The nanobody covered a largely hydrophobic patch formed by helices of its target, a PPOX class F420-dependent oxidoreductase from Actinomycetota, along with the neighboring strands and several basic side chains. All structures and binding changes here were computed, not measured.

Target sequence: MDTAELLAARTHGVLVTLKRDGRPQLSNVVYHFDGDRILVSVTDDRAKTRNLRRDPRVSFHVTSEDYWTYVVVEGDAELSEVAGDPHDSTVDELVELYRSIQGEHSDWSDFRRAMVAERRVVLRIPVERTYGQV

Starting nanobody: ELQLVESGGGLVQAGGSLTVSCAASGDTSDILTMGWSRQAPGKERELVAEISDFFFINYADTVKGRFTISRDNAKNTLYLQMNSLKPEDTAMYYCAAAGEGNIGLQFDHWGQGTQVTVSG

Predicted structure:
């Protein structure tokens, strides 16, 4: 198993962002790996999102269930615009992200409205550097 | 501090339907996953269903196709629609939540529960 295979096989990871004082903040997240980037849905008002607007440096840890195989991805995060309209490009991205993780939603119109109401943002982490044991 | 309050439990006939809900209040900004667990007398608590803040859902095999979990993030409210109820579904139903800092992926906040009793 190589790095790309591990990232594609897992659905959960630990996102590490930097607080104002430089102390790491760790968050469990659901993600999708599209072959080049790690994609996560966040809301505009969460601590991890505010940290990344200040300092885009990310470490992202993915492991097998028994912890013998793992990878850490390092990169600078990119954040989409905040979802502002049910048919804007951010919401289109969120629809595709949801489809990649869970499959078809039973009511896409309702999903799109929820993304705007929740002020959703797509977090994109280019896989620039990695380390670990694969 | 995060508070979880369940409601909607009661007595229902086998084959019937019931919706239970859970209102979250207090420090709700960190909630990643919410879910329902249940405990029947003399049995261990078991996961029924869970849903992430991005609506990723997982069900216990025993309830698939009969139960539907949903979540309104704007209202911080969790729902469980229970259809085709069986006497074996009789239990105390607990709302639970896990914050984004919970690395163990276990629920770390629990409500006091609502009783569901299925007669027949």

Numbering is sequential along each chain, not by an antibody scheme. At the start, binder F54, F55 and F56 in CDR2 lay against the helices. Binder D53 formed salt bridges with target R46 and R120, and E100 in CDR3 did so with target R46 and K48. All mutations were in the binder, and each variant was compared with the parent sequence, meaning the best design up to that point.

## Variant 1: F56L

F56L was predicted to leave the binder holding the target much more tightly. The phenylalanine had packed only against target I101, whereas leucine also reached V30 and Y98, and binder F55 gained contact with target F111 and A114. A smaller, branched side chain probably fitted this hydrophobic spot better and let its neighbor settle. This became the parent sequence.

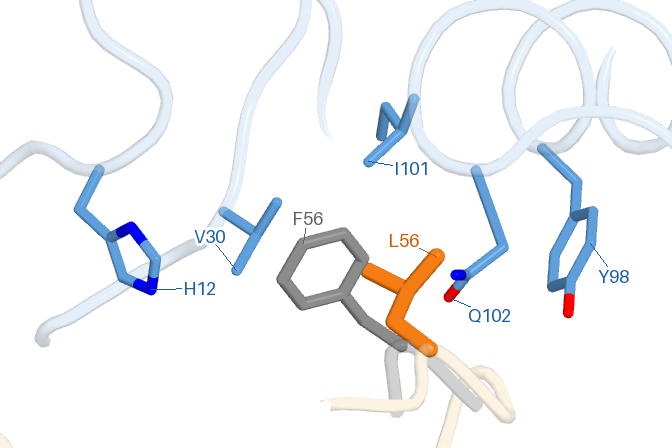
F56L with target V30, Y98 and I101, showing the old side chain in gray, the new one in orange and target residues in blue. These views use one predicted model apiece and draw its polar contacts as dashes; a bond that most other predictions lack is treated as absent in the text.

## Variant 2: F54G+I103V

The F54G+I103V variant was modelled as a far weaker binder than the parent sequence, with no reliable placement on the target. Binder F54 had nestled among target S41, L94, L97, Y98, F111, M115 and R120, while I103 only grazed target N28. Emptying that pocket was the likelier cause, although the mutations were not separated.

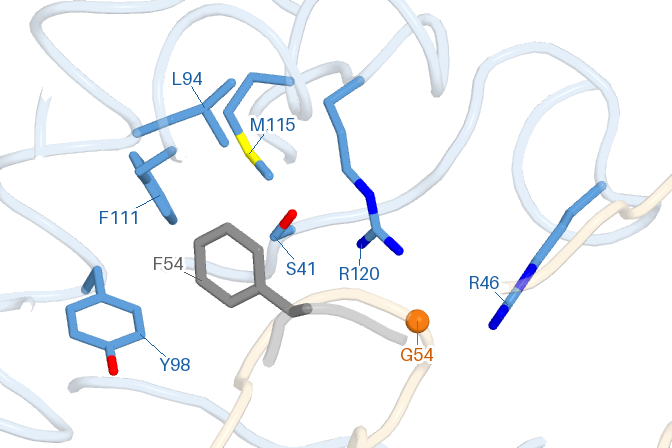
F54G with target S41, L94, Y98, F111 and M115.

## Variant 3: L56K+E100I

Bottom line on L56K+E100I: much poorer predicted binding, and no trustworthy bound structure. Lysine brought a charge to the position facing target V30, Y98 and I101, while isoleucine removed the carboxylate that had paired with target K48. Either could have done the damage.

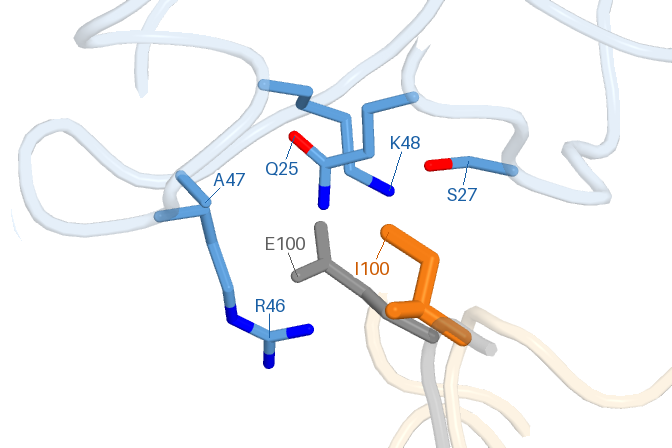
E100I, laid onto the earlier design's pose, with target S27, R46 and K48.

## Variant 4: E100D+N102D

The computed outcome of E100D+N102D was a loss of binding. Binder E100 had rested against target R46 and formed a salt bridge with K48, but D100 held no stable contact, perhaps because aspartate is a methylene shorter. Binder position 102 also lost its backbone hydrogen bond to target N28, so the blame could be shared.

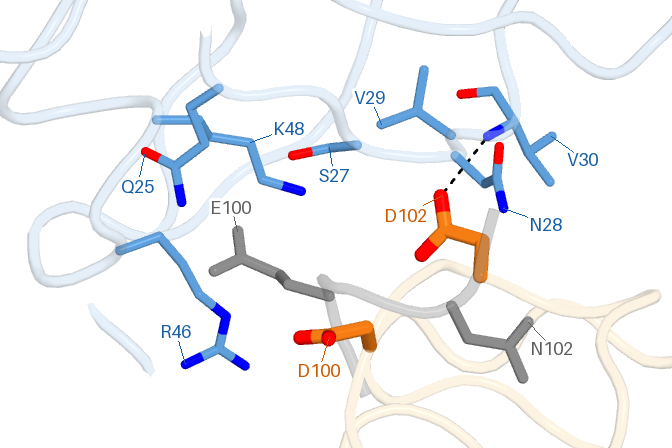
E100D+N102D with target N28, R46 and K48.

## Variant 5: L56Y+I103V

L56Y+I103V loosened the binder's predicted grip. Tyrosine kept only target I101 among leucine's partners. Binder D53 lost its salt bridge to target R46, and binder F54 and F55 lost target R120 and A114, respectively. Since V103 merely brushed target N28 and Y67, the bulky ring unsettling CDR2 seemed the better explanation.

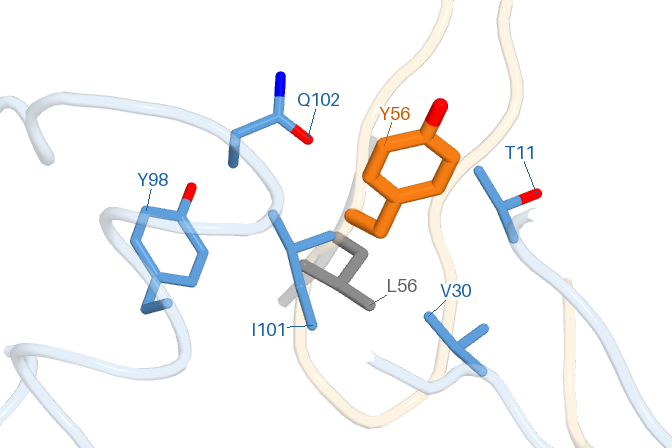
L56Y with target V30, Y98, I101 and Q102.

## Variant 6: L32W+L56F

The L32W+L56F variant was a weaker predicted binder than the parent sequence. In CDR1, tryptophan traded leucine's contact with target R46 for H12, N28, V29 and V30. Meanwhile, binder position 56 lost target Y98, and F55 lost target A114. That fitted the earlier preference for L56 and left the tryptophan's own effect unknown.

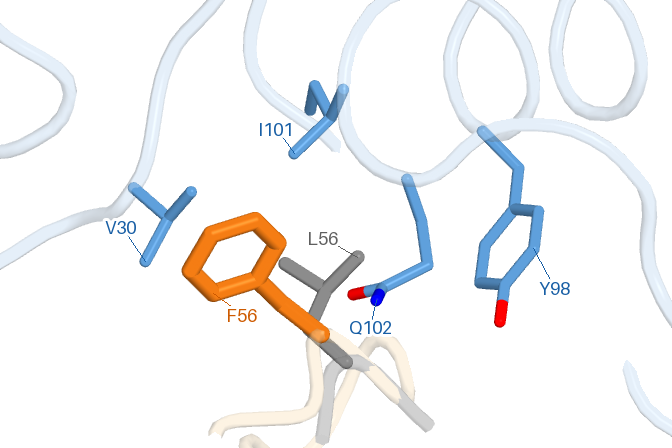
L56F with target V30, Y98, I101 and Q102.

## Variant 7: N102Y

Bottom line on N102Y: predicted binding was essentially unaffected. Tyrosine kept the backbone hydrogen bond that asparagine had made to target N28, suggesting that this CDR3 contact did not require asparagine's side chain. The mutation was not carried forward.

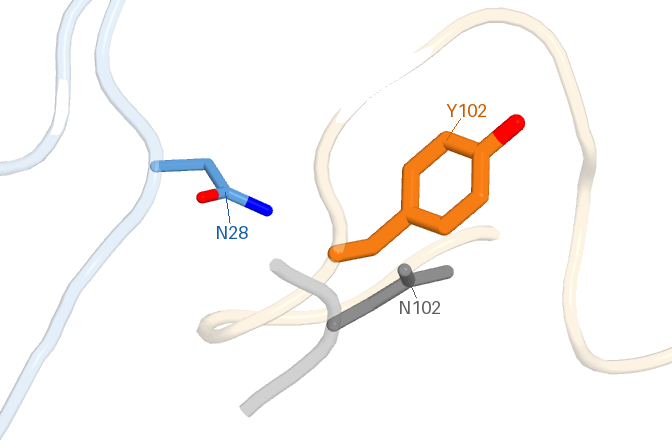
N102Y beside target N28.

## Variant 8: L56T+I57L

The modelled outcome of L56T+I57L was a large loss of binding. Threonine gave up the packing against target V30, Y98 and I101 and took over position 57's backbone hydrogen bond to target Q102, while L57 moved onto target V30. Binder F55 lost its hold on target Y98, F111 and A114. The loop seemed to have slipped, possibly because threonine was too small and polar to anchor it.

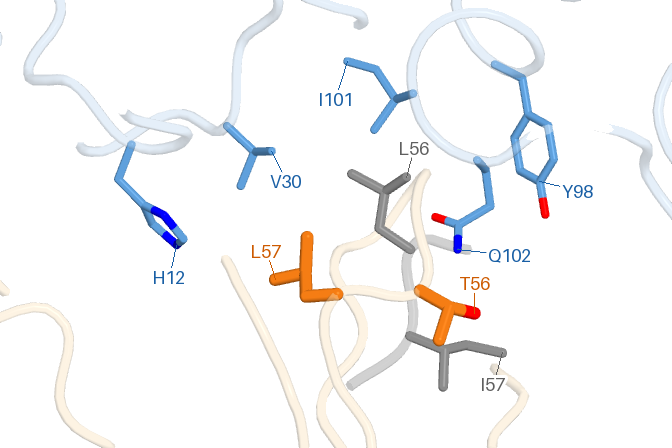
L56T+I57L with target V30, Y98, I101 and Q102.

## Variant 9: D53L+N102L

D53L+N102L was expected to leave the binder attached far less tightly, and no convincing complex emerged. Binder D53 had formed salt bridges with target R46 and R120, which leucine cannot do. Because position 102 had already tolerated tyrosine, the missing negative charge was the stronger suspect.

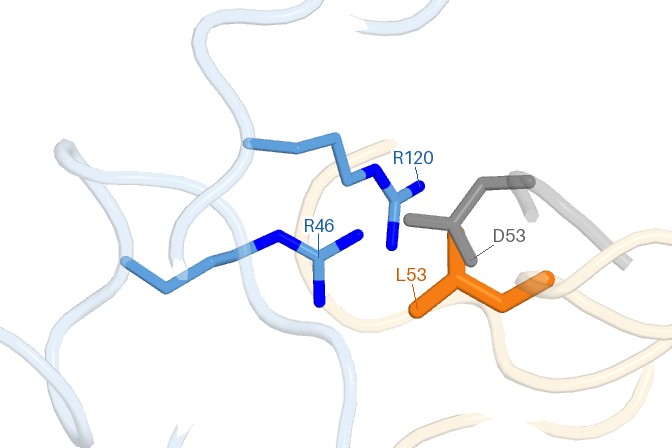
D53L with target R46 and R120.

## Variant 10: S29R+F55Y

The S29R+F55Y variant was a stronger predicted binder than the parent sequence, and replaced it. Y55 preserved the packing against target F111, A114, M115 and E118 and added a hydrogen bond to E118, a natural partner for a hydroxyl. In CDR1, R29 made a backbone hydrogen bond to target R46, which serine had only skimmed. Either mutation, or both, could have supplied the gain.

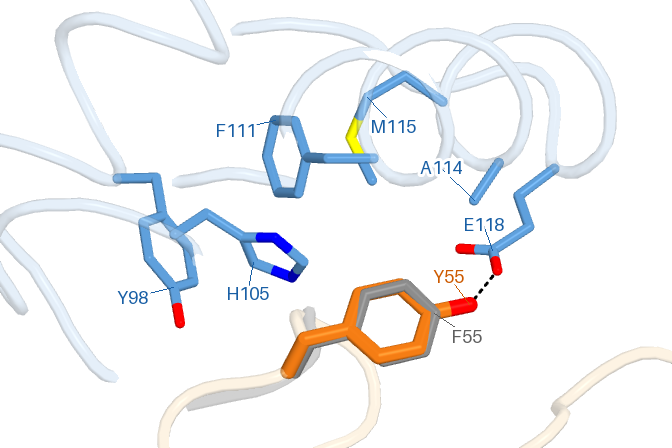
F55Y with target Y98, F111, A114, M115 and E118.

## Variant 11: F54G+I57T

Bottom line on F54G+I57T: far poorer computed binding. Glycine left the hydrophobic pocket vacant and only brushed target R120, whereas T57 retained the backbone hydrogen bond to target Q102. New contacts from binder L32 and I103 did not compensate. As in variant 2, the evidence pointed toward the missing ring.

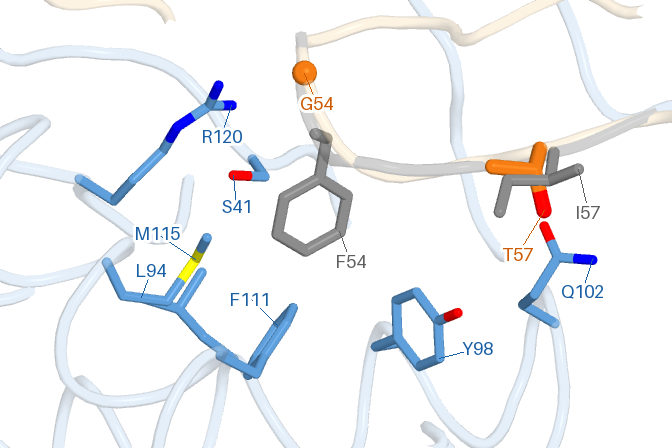
F54G+I57T with target L94, Y98, Q102, F111 and R120.

## Variant 12: L56Y+I57Q

The predicted outcome of L56Y+I57Q was a loss of binding. Y56 touched target V30, Y98, I101 and Q102, just as leucine had, and Q57 kept the backbone hydrogen bond to target Q102. The contacts therefore did not explain the decline.

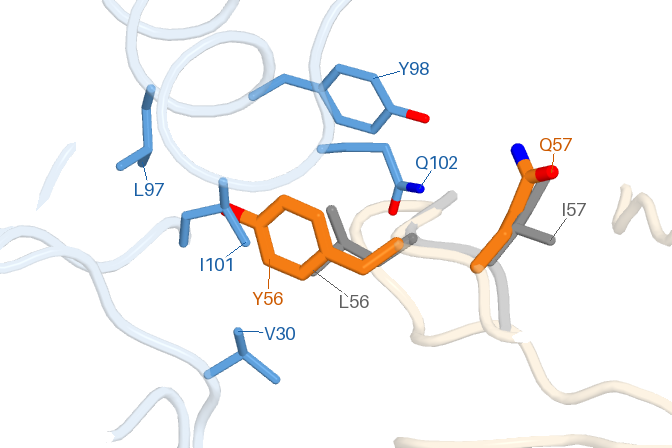
L56Y+I57Q with target V30, Y98, I101 and Q102.

## Variant 13: D53T+F54L

D53T+F54L left the binder with a much looser predicted hold and no dependable bound position. Threonine could not replace the salt bridge to target R120, and leucine offered less surface than phenylalanine to the pocket around target L94, Y98 and F111. Two adjacent anchors changed together, so their separate costs stayed unknown.

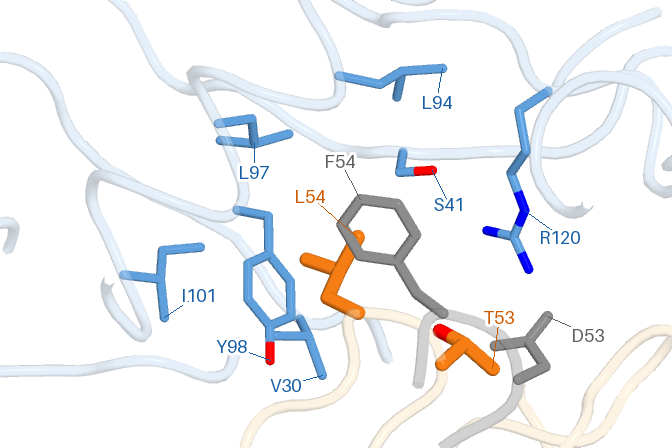
D53T+F54L with target S41, L94, L97, Y98 and R120.

## Variant 14: Y55F+L56Y

The Y55F+L56Y variant was computed to be a weaker binder than the parent sequence. Without its hydroxyl, binder residue 55 lost the hydrogen bond to target E118, and it no longer packed against A114 or E118. Binder residue 56 lost target Q102. This was consistent with a useful hydroxyl, but L56Y might also have accounted for the result.

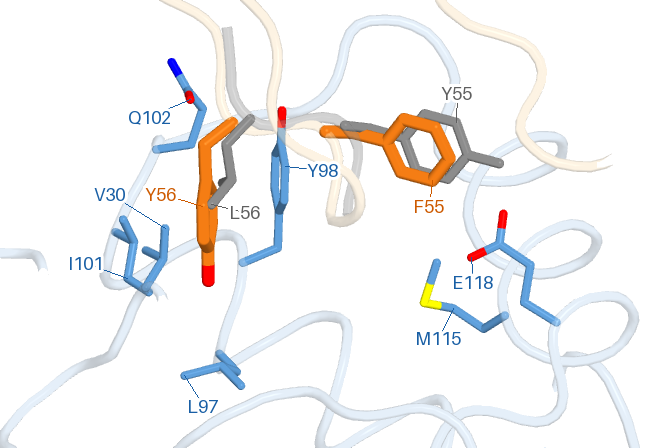
Y55F+L56Y with target V30, Y98, I101, M115 and E118.

## Variant 15: G104Y

Bottom line on G104Y: no real change in modelled binding. Glycine and tyrosine alike made only glancing contact with target N28, so the added ring apparently found nothing to pack against from this part of CDR3. The parent sequence kept its glycine.

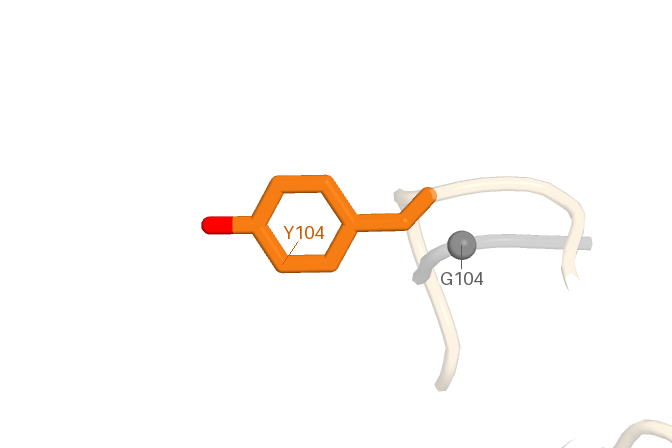
G104Y, with no target residue close enough to be drawn.

## Variant 16: Y55G+I103V

The expected outcome of Y55G+I103V was a loss of binding. G55 kept the backbone hydrogen bond to target Y98 but shed the ring's packing and its bond to target E118. Binder N73 also stopped packing against E118, and position 103 lost a backbone hydrogen bond to target N28. Removing the ring probably mattered most, though it was not tested alone.

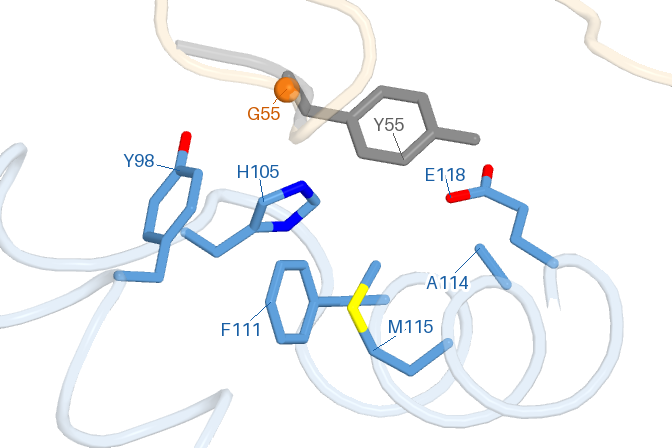
Y55G with target Y98, F111, A114, M115 and E118.

## Variant 17: I57V+N102S

I57V+N102S was predicted to tighten binding, and the variant became the parent sequence. Both smaller residues kept the existing backbone hydrogen bonds, V57 to target Q102 and S102 to target N28, while binder L32 gained packing against N28. These contacts did little to explain the improvement or to assign it to either mutation.

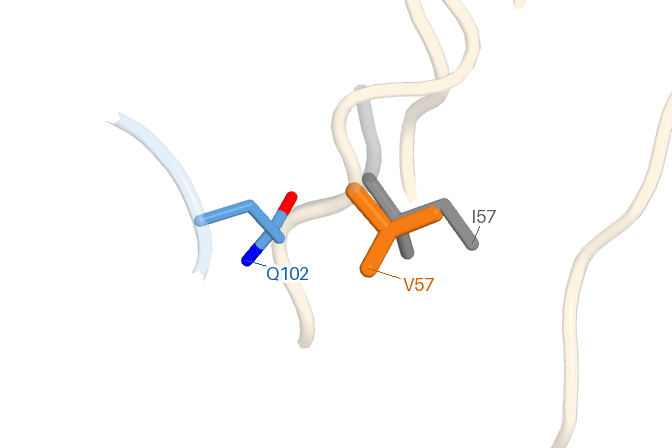
I57V beside target Q102.

## Variant 18: L56Y

The L56Y variant was a weaker predicted binder than the parent sequence. Tyrosine met the same target residues as leucine, V30, Y98, I101 and Q102, and binder F54 even gained target R120, so the contacts gave no clear reason. Here, however, the mutation stood alone, supporting the inference that a rigid ring suited this site less well than leucine did.

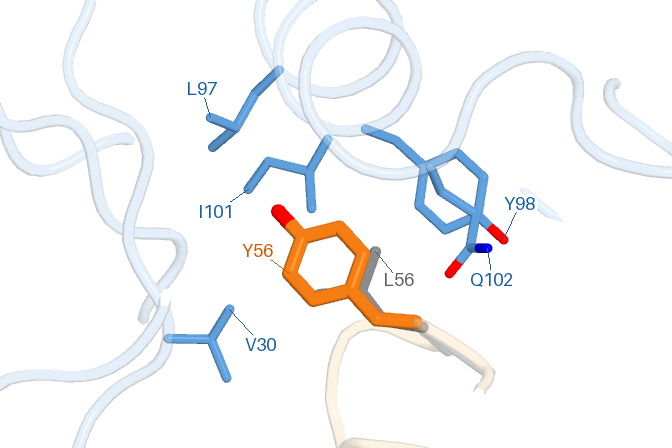
L56Y with target V30, L97, Y98, I101 and Q102.

## The resulting design

The best design overall was variant 17, carrying S29R+F55Y+F56L+I57V+N102S relative to the start. Its predicted binding was far better than the starting nanobody's, and its interface was modelled with confidence.

Final sequence: ELQLVESGGGLVQAGGSLTVSCAASGDTRDILTMGWSRQAPGKERELVAEISDFYLVNYADTVKGRFTISRDNAKNTLYLQMNSLKPEDTAMYYCAAAGEGSIGLQFDHWGQGTQVTVSG

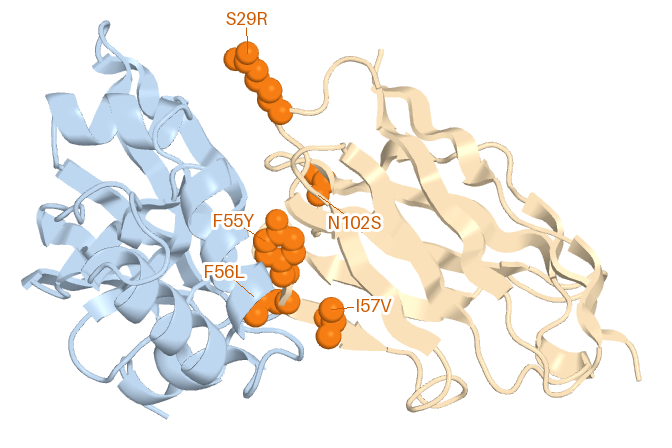
The whole final complex, with the target in pale blue, the binder in pale orange and side chains that differ from the start as orange spheres.

The predictions favored an interface built on binder positions 53 to 56. That meant aspartate at 53 to pair with target R120, and phenylalanine at 54 to fill the pocket lined by target L94, L97, Y98, F111 and M115. At 55 they favored an aromatic ring, probably best as tyrosine bonded to target E118. The clearest preference was for leucine at 56, against target V30, Y98 and I101, where it beat both phenylalanine and tyrosine in single mutations.

Outside that core, the predictions favored glutamate at binder position 100, long enough to reach target R46 and K48. Binder positions 29, 57 and 102 made backbone hydrogen bonds, with arginine, valine and serine the best combination seen, while tyrosine at 102 or 104 added nothing. The changes to avoid, judged mostly from paired mutations, were removing the acid at 53, shortening or removing it at 100, stripping the ring from 54 or 55, and putting an aromatic, charged or small polar side chain at 56.